# Mutating an antibody Fv against a GIY-YIG domain-containing protein

The target is a GIY-YIG domain-containing protein from Bacillales, and the sequence used may be a single domain of it.

Target sequence: MKVRETQVIYPVNGRGGLYILIEGTQEEVYKGSADRMAIETANRNGWKGAGEASIGIPTRVGVQLYTRAYWFHEKQ

Starting antibody Fv: VH: QVQLQQPGTDLVKPGASVKLSCKASGYIFTDYYIHWVKQRPGQGLEWIGNILPLNGKINQNEKFKNKATLTVDKSSSTAYMHLSSLTSEDSAVYYCAIEKMARSYWGQGTTLTVSS VL: DIVMTQSQKFMSTSVGDRVSVTCKASQNVDSSVAWYQQKPGQSPKALIYSASYRTSGVPDRFTGSGSGTDFTLTISDVQSEDLTEYFCEQDKDDTDTFGGGTKLEIK

Computed backbone of the complex, before any changes:
């Protein structure tokens, strides 16, 4: 399981944020490991918010290989 | 907000079977494994298994392989656990739970009493 | 199967003390360990994930440490509401395993 992309999105849509794409197995993506890695990655990249994340639907990108997208944004 | 709703109690006789339910709301039901956990009175937590509603994939503790059968009904966002050949050892609280964004969400538990 | 062992079933402590609850895995689980608190008559509540990260809303007095096989939940400045039961859990593989639990009691 790994961070595939990290992109700062500020102020693209009027909300500051971090886009994080996690790649892993079905178990890692659906069982909660990807969520944990995304949160830790956001914290390492200076995420300060008590704001919520927008969470993408997991996408199959290969044999037993999935991605899940996360957008961490500032609390309004 | 995530909620897992379980019936409070069930009373059954030895040798019978029972189907326990866990109704989910407040999140995308198909995107998260639902876990089942047993706790006998005064005892610790024992993981039974989980099921992914998207495709019905099951991971299960070998101890419960012939005791518990996990299913889901996507149309009602409800998970089920069928327990067979009940004995007094099956008297316990049974929880359903999920993990989302590093937080755990648990049902209130169903207290199953197996009594002659 | 990966066995999680909490060697102390009961521990005595006092309000204001520092106490450490330990958990040992039968094999390497990296940092894939969570800690739960359970009060009587309630469902478990997650405190720590990935060995050392606090779940949102958990007080700073709860800290997790360890990796591999040896894990510790430390409670600094113990409060009266902390005198309850704690479980470790591993989820490195497709299956999960709980420790047997440790109950903190007033000395």
């Amino acid at each position: 399981m790994k961070v595939r992309e990290t992109q700062v999105i500020y102020p693209v849509n009027g909300r500051g944020g971090l886009y994080i794409l996690i790649e892993g197995t079905q178990e890692e993506v659906y069982k909660g490991s990807a969520d944990r890695m995304a949160i830790e990655t956001a914290n390492r990249n200076g995420w300060k918010g008590a704001g919520e994340a927008s969470i993408g639907i997991p996408t199959r990108v290969g044999v037993q290989l999935y991605t899940r997208a996360y957008w961490f944004h500032e609390k309004q | 907000q995530v909620q897992l709703q379980q019936p409070g109690t069930d009373l059954v006789k030895p040798g019978a079977s029972v189907k326990l339910s866990c109704k989910a709301s407040g999140y995308i039901f198909t995107d998260y494994y639902i876990h089942w956990v047993k706790q006998r009175p005064g005892q610790g937590l024992e993981w039974i298994g989980n099921i992914l509603p998207l495709n019905g994939k099951i991971n299960q503790n070998e101890k419960f392989k012939n005791k518990a059968t996990l299913t889901v009904d996507k149309s009602s966002s409800t998970a089920y656990m069928h327990l067979s050949s009940l004995t007094s050892e099956d008297s316990a609280v049974y929880y359903c739970a999920i993990e989302k964004m590093a937080r755990s969400y648990w049902g209130q538990g169903t207290t199953l009493t197996v009594s002659s | 199967d990966i066995v999680m062992t909490q060697s102390q079933k009961f521990m005595s402590t006092s309000v204001g003390d520092r106490v450490s609850v330990t958990c040992k895995a039968s094999q390497n689980v990296d940092s894939s360990v969570a800690w739960y608190q359970q009060k009587p008559g309630q469902s478990p509540k997650a405190l720590i994930y990935s060995a050392s990260y606090r779940t949102s809303g958990v007080p700073d007095r709860f800290t997790g440490s360890g990796s591999g096989t040896d894990f510790t939940l430390t409670i600094s400045d113990v409060q009266s509401e902390d005198l309850t039961e704690y479980f470790c859990e591993q989820d490195k593989d497709d299956t999960d395993t709980f420790g047997g639990g440790t109950k903190l009691e007033i000395k």

The site on the target combines a largely polar helical surface (Gln26, Glu27, Tyr30, Lys31, Asp35, Arg36, Ile39 and Glu40) with strand residues including Ile55, Arg68, Tyr70 and Phe72. Antibody residues are always labelled heavy or light, and are numbered sequentially along each chain. All structures and binding outcomes here come from computation, not experiment. Each variant is compared with its parent, the best design up to that point.

## Heavy Leu54Arg and light Tyr53Ala

With heavy Leu54Arg and light Tyr53Ala, the modelled interaction gets much weaker. In the parent, heavy Leu54 rests against target Tyr30 and light Tyr53 against target Glu40. The variant cannot be placed reliably on the target. Alanine plausibly gives up packing and arginine may fit poorly, but their effects cannot be separated.

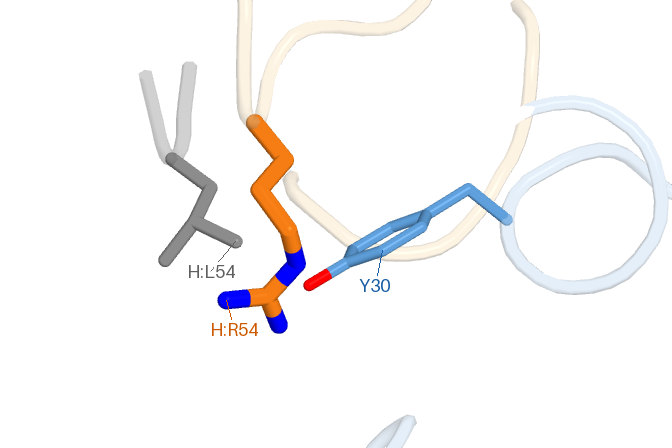
Heavy Leu54Arg beside target Tyr30, with the old side chain in gray, the new one in orange and the target in blue. These views use one predicted model apiece and draw its polar contacts as dashes; a bond that most other predictions lack is treated as absent in the text.

## Heavy Tyr32Phe and Leu52Lys

Heavy Tyr32Phe together with heavy Leu52Lys is predicted to be very harmful. The parent's heavy Leu52 lies against target Gln26 and Tyr30, while heavy Tyr32 only grazes the site. No dependable complex emerges. Burying a lysine charge could be costly, although the missing hydroxyl may also matter.

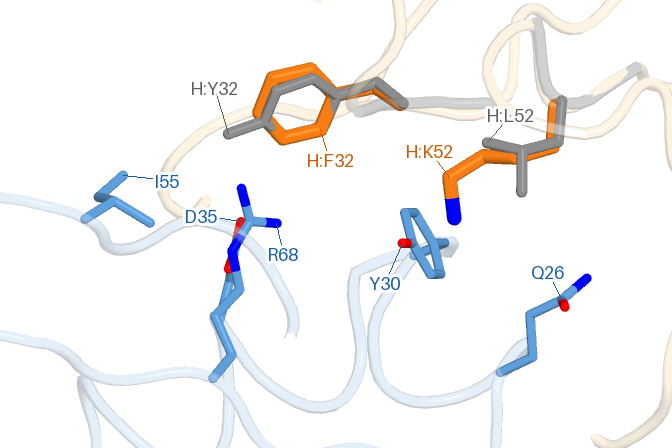
Heavy Tyr32Phe and Leu52Lys, overlaid on the parent's pose, with target Gln26, Tyr30, Asp35 and Arg68.

## Heavy Asn55Asp and light Asp96Asn

The variant carrying heavy Asn55Asp and light Asp96Asn outperforms the parent in silico and replaces it. Heavy Asp55 keeps the hydrogen bond to target Gln26, and light Asn96 hydrogen-bonds to target Lys31 where the aspartate forms a salt bridge. In effect, a negative charge moves between chains with little change in shape. These contacts do not explain the gain.

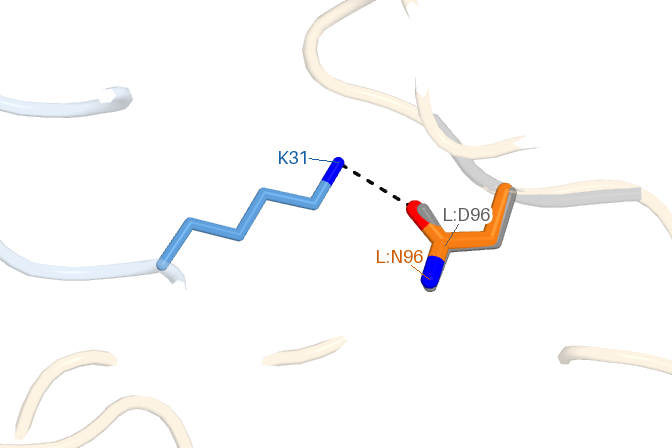
Light Asp96Asn beside target Lys31.

## Heavy Asp31Asn and Asn59Leu

For heavy Asp31Asn with heavy Asn59Leu, the predicted effect is strongly negative. In the parent, heavy Asp31 forms a salt bridge with target Arg68, whereas heavy Asn59 hardly reaches target Glu27. The variant's binding geometry is uncertain. Losing the charge pair is the likelier cause, though neither mutation is tested alone.

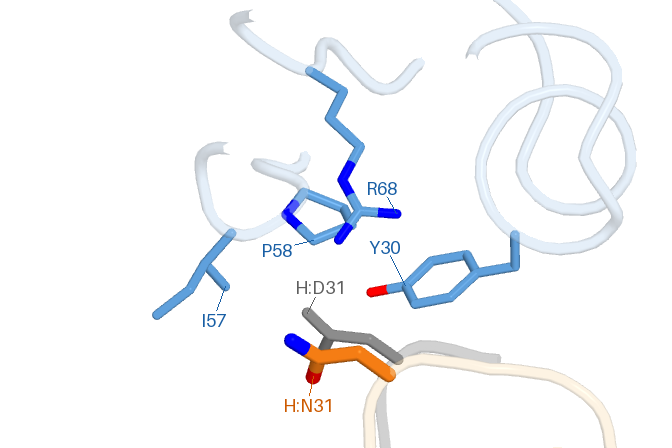
Heavy Asp31Asn, overlaid on the parent's pose, with target Tyr30, Ile57, Pro58 and Arg68.

## Heavy Asp31Phe and Tyr33Phe

Combining heavy Asp31Phe and Tyr33Phe makes the modelled interaction far weaker, with no trustworthy placement. Phenylalanine can supply neither the salt bridge from heavy Asp31 to target Arg68 nor the hydrogen bond from the heavy Tyr33 side chain to target Glu27. This variant and the previous one both remove heavy Asp31, which suggests that its charge matters.

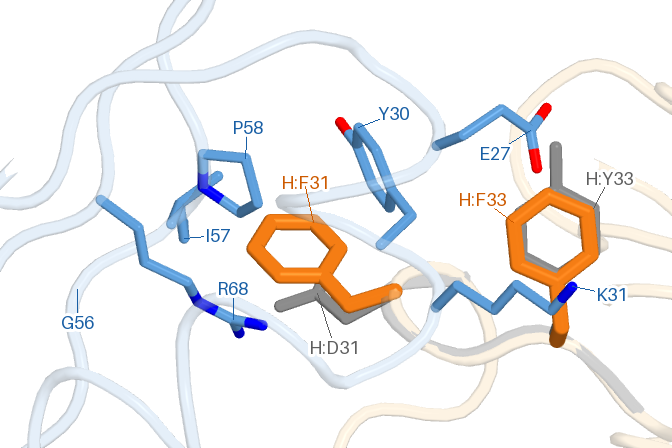
Heavy Asp31Phe and Tyr33Phe, overlaid on the parent's pose, with target Glu27, Tyr30, Lys31 and Arg68.

## Heavy Leu54His and light Asp94Ser

The pairing of heavy Leu54His and light Asp94Ser is predicted to be helpful, and both are carried forward. Histidine takes over the leucine's packing against target Tyr30. Light Asp94 presses a negative charge close to target Glu27; serine drops that contact and preserves the backbone hydrogen bond to target Lys31. Relief of repulsion is a reasonable explanation, though the histidine may contribute.

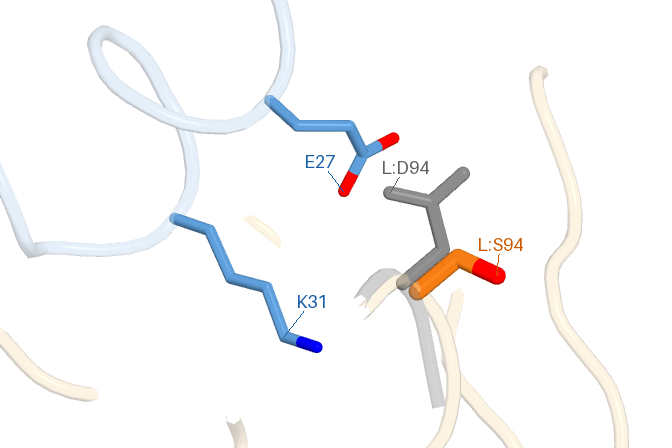
Light Asp94Ser with target Glu27 and Lys31.

## Heavy Asp55His and light Ser50Ala

With heavy Asp55His and light Ser50Ala, the variant underperforms in silico by a wide margin. Heavy His55 still hydrogen-bonds to target Gln26, and light position 50 merely trades a faint contact with target Arg36 for one with target Glu40. Such modest contact changes leave the large loss unexplained.

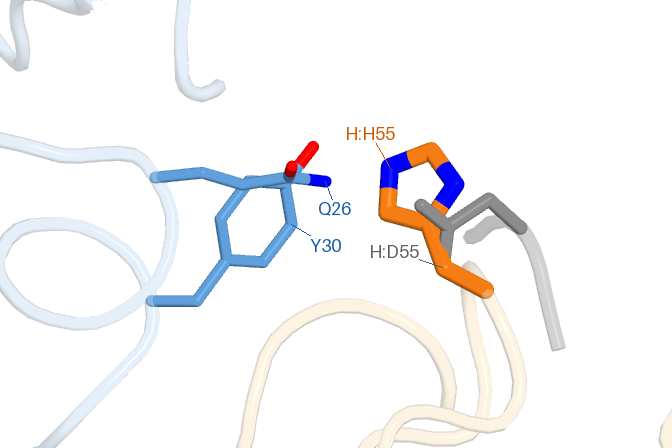
Heavy Asp55His with target Gln26 and Tyr30.

## Light Tyr49Asn and Thr95Trp

Light Tyr49Asn plus light Thr95Trp has a negative predicted effect. Light Tyr49, a framework residue, lies against target Arg36 and hydrogen-bonds to target Glu40. Asparagine keeps the packing but loses the bond, probably because it is too short. Light position 95 only brushes target Lys31 in either form.

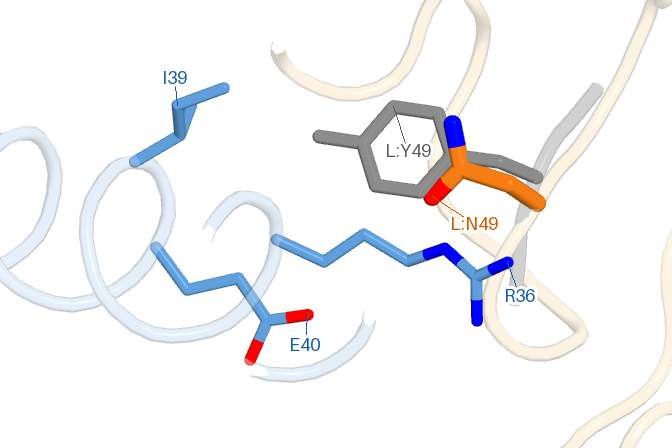
Light Tyr49Asn with target Arg36, Ile39 and Glu40.

## Heavy Leu52Asn and light Thr95Leu

After heavy Leu52Asn and light Thr95Leu, the modelled interaction gets stronger, and this variant becomes the parent. Heavy Asn52 sits against target Tyr30 just as leucine does, while light position 95 goes from grazing target Lys31 to having no persistent contact.

The larger changes lie elsewhere. Heavy Tyr32 gains hydrogen bonds to target Asp35 and Arg68, heavy Asp31 gains packing against that arginine, and light Asn96 loses its bond to target Lys31. The benefit may come from a better-seated heavy CDR1 loop.

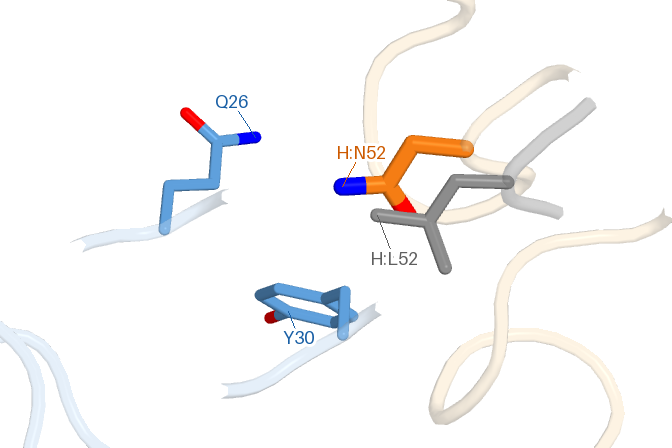
Heavy Leu52Asn with target Gln26 and Tyr30.

## Heavy Met101Asn and light Asp91Tyr

Introducing heavy Met101Asn and light Asp91Tyr is predicted to be severely harmful. The parent's heavy Met101 nestles among target Asp35, Ile39, Ile55, Tyr70 and Phe72, and light Asp91 forms a salt bridge with target Arg36. The variant finds no convincing fit. A short polar amide probably suits that mostly hydrophobic patch poorly, and tyrosine cannot replace the charge, so either mutation could be responsible.

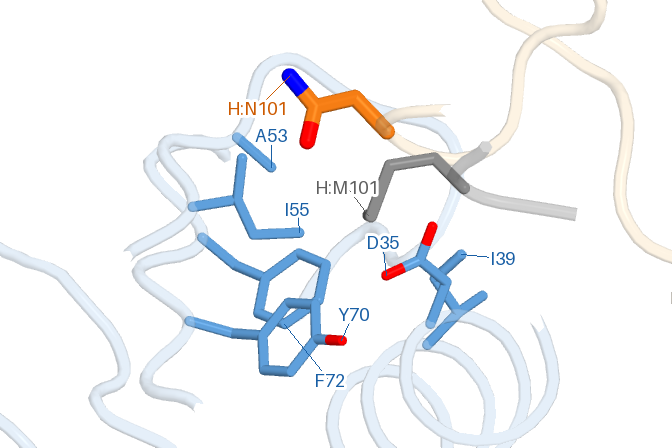
Heavy Met101Asn with target Asp35, Ile39, Ile55, Tyr70 and Phe72.

## Heavy Tyr33Phe and Lys100Ile

The predicted effect of heavy Tyr33Phe with heavy Lys100Ile is positive, so both join the parent. Heavy Phe33 retains the packing against target Glu27, Tyr30 and Lys31, along with the backbone hydrogen bond to Tyr30. The hydrogen bonds from heavy positions 33 and 59 to target Glu27 disappear, so they seem dispensable here. Heavy position 100 makes only marginal contact before and after, leaving the source of the gain unclear.

This tolerance of heavy Phe33 also points to heavy Asp31Phe as the likelier problem in their earlier pairing.

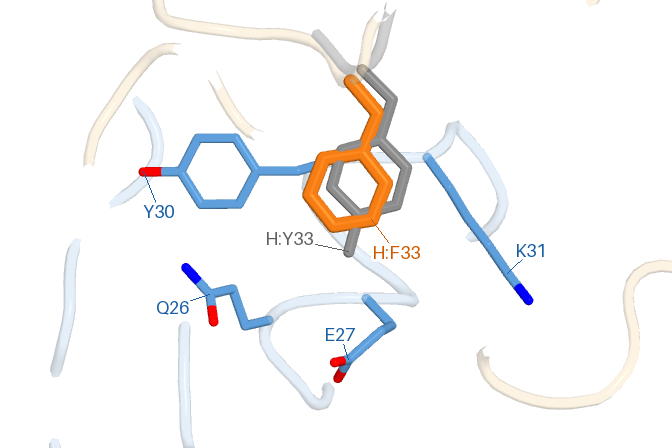
Heavy Tyr33Phe with target Gln26, Glu27, Tyr30 and Lys31.

## Light Tyr53Arg and Asp91Gly

A variant with light Tyr53Arg and Asp91Gly greatly underperforms in silico, and its position on the target is unresolved. In the parent, light Tyr53 leans on target Glu40, while light Asp91 pairs with target Arg36 and makes a backbone hydrogen bond with target Lys31. Glycine removes the charge and may loosen the loop, making it the stronger suspect.

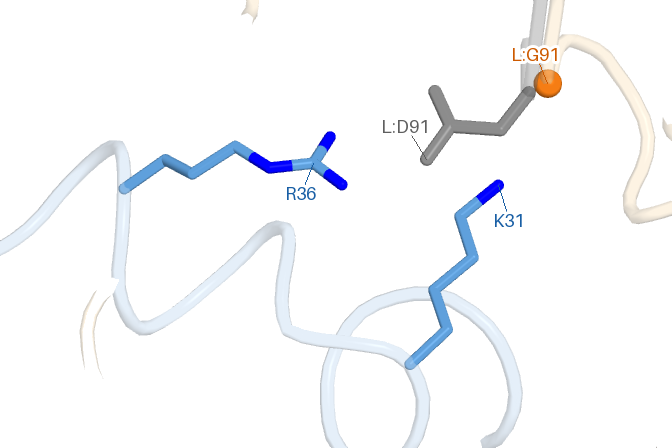
Light Asp91Gly, overlaid on the parent's pose, with target Lys31 and Arg36.

## Heavy Tyr32Gly and Phe33Val

Heavy Tyr32Gly and Phe33Val leave the modelled interaction much weaker, without a reliable bound structure. The parent's heavy Tyr32 packs against and hydrogen-bonds to target Asp35 and Arg68, and heavy Phe33 covers target Glu27, Tyr30 and Lys31. Removing both rings probably strips away much of this loop's contact surface.

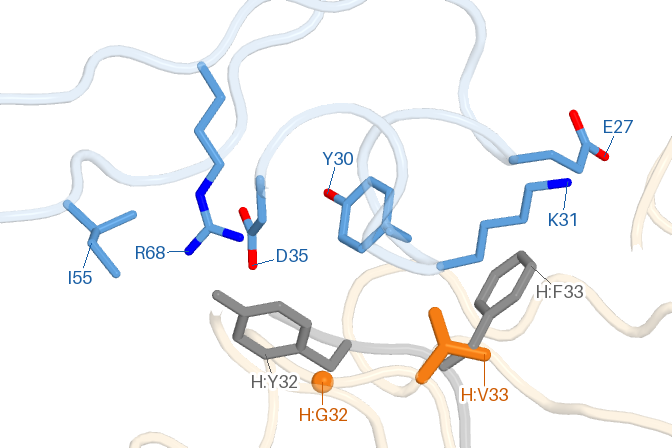
Heavy Tyr32Gly and Phe33Val, overlaid on the parent's pose, with target Glu27, Tyr30, Lys31, Asp35 and Arg68.

## Heavy Tyr32Arg and light Tyr53Lys

Together, heavy Tyr32Arg and light Tyr53Lys are predicted to be harmless but bring no clear gain, so the parent stays. Heavy Arg32 replaces the tyrosine's contacts with a salt bridge to target Asp35, but sits near the like charge of target Arg68. Light Lys53 keeps the packing against target Glu40 and adds a salt bridge to it. Other contacts shift in both directions, and repulsion and lost packing may offset the new charge pairs.

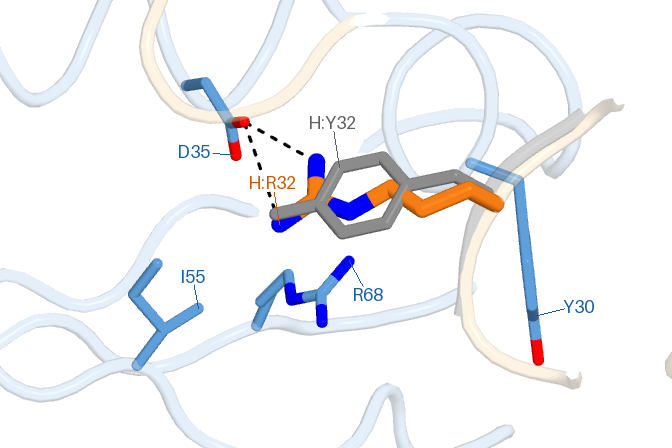
Heavy Tyr32Arg with target Tyr30, Asp35, Ile55 and Arg68.

## Light Tyr53Phe and Asp91Glu

Light Tyr53Phe combined with light Asp91Glu underperforms in silico. Phenylalanine preserves the packing against target Glu40. Light Glu91 keeps the salt bridge to target Arg36 but loses the backbone hydrogen bond with target Lys31, which gains contacts from heavy His35 and light Asn96. The longer acid may fit less well, though the lost hydroxyl could share the blame.

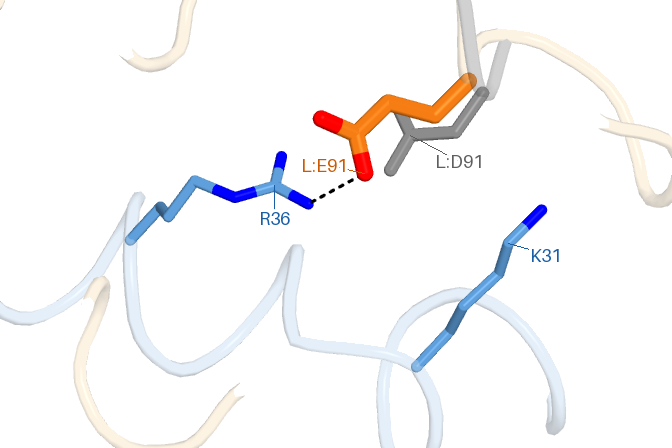
Light Asp91Glu with target Lys31 and Arg36.

## The resulting design

The best design is the one reached with heavy Tyr33Phe and Lys100Ile. It also carries heavy Leu52Asn, Leu54His and Asn55Asp, and light Asp94Ser, Thr95Leu and Asp96Asn. It far outperforms the starting antibody in silico, and its interface is predicted with confidence.

Final sequence: VH: QVQLQQPGTDLVKPGASVKLSCKASGYIFTDYFIHWVKQRPGQGLEWIGNINPHDGKINQNEKFKNKATLTVDKSSSTAYMHLSSLTSEDSAVYYCAIEIMARSYWGQGTTLTVSS VL: DIVMTQSQKFMSTSVGDRVSVTCKASQNVDSSVAWYQQKPGQSPKALIYSASYRTSGVPDRFTGSGSGTDFTLTISDVQSEDLTEYFCEQDKDSLNTFGGGTKLEIK

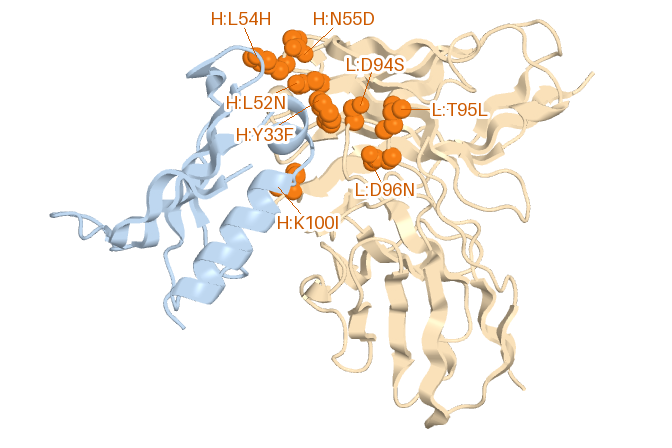
The final complex, with the target in pale blue, the antibody in pale orange and side chains that differ from the start as orange spheres.

## What this target wants from a binder

Because the mutations come in pairs, preferences at single positions are inferences. The predictions favor acids facing the target's arginines: heavy Asp31 at target Arg68, and light Asp91 at target Arg36, which the untested heavy Glu99 also engages. They favor a hydrophobic side chain such as heavy Met101 against target Ile39, Ile55, Tyr70 and Phe72, an aromatic ring at heavy position 33, and tyrosines that both pack and hydrogen-bond at heavy 32 and light 49.

Around target Gln26 and Tyr30, the preferred set is heavy Asn52, His54 and Asp55. Near target Glu27, a small neutral residue appears to suit light position 94, and target Glu40 accepts tyrosine or lysine at light 53.

The predictions argue against removing heavy Asp31 or light Asp91, lengthening the latter, shrinking the main packing residues, or placing long cationic side chains at heavy 52 and 54. They also caution against choosing by polar contacts alone: a variant can gain salt bridges without predicted benefit, or lose hydrogen bonds and still improve in silico.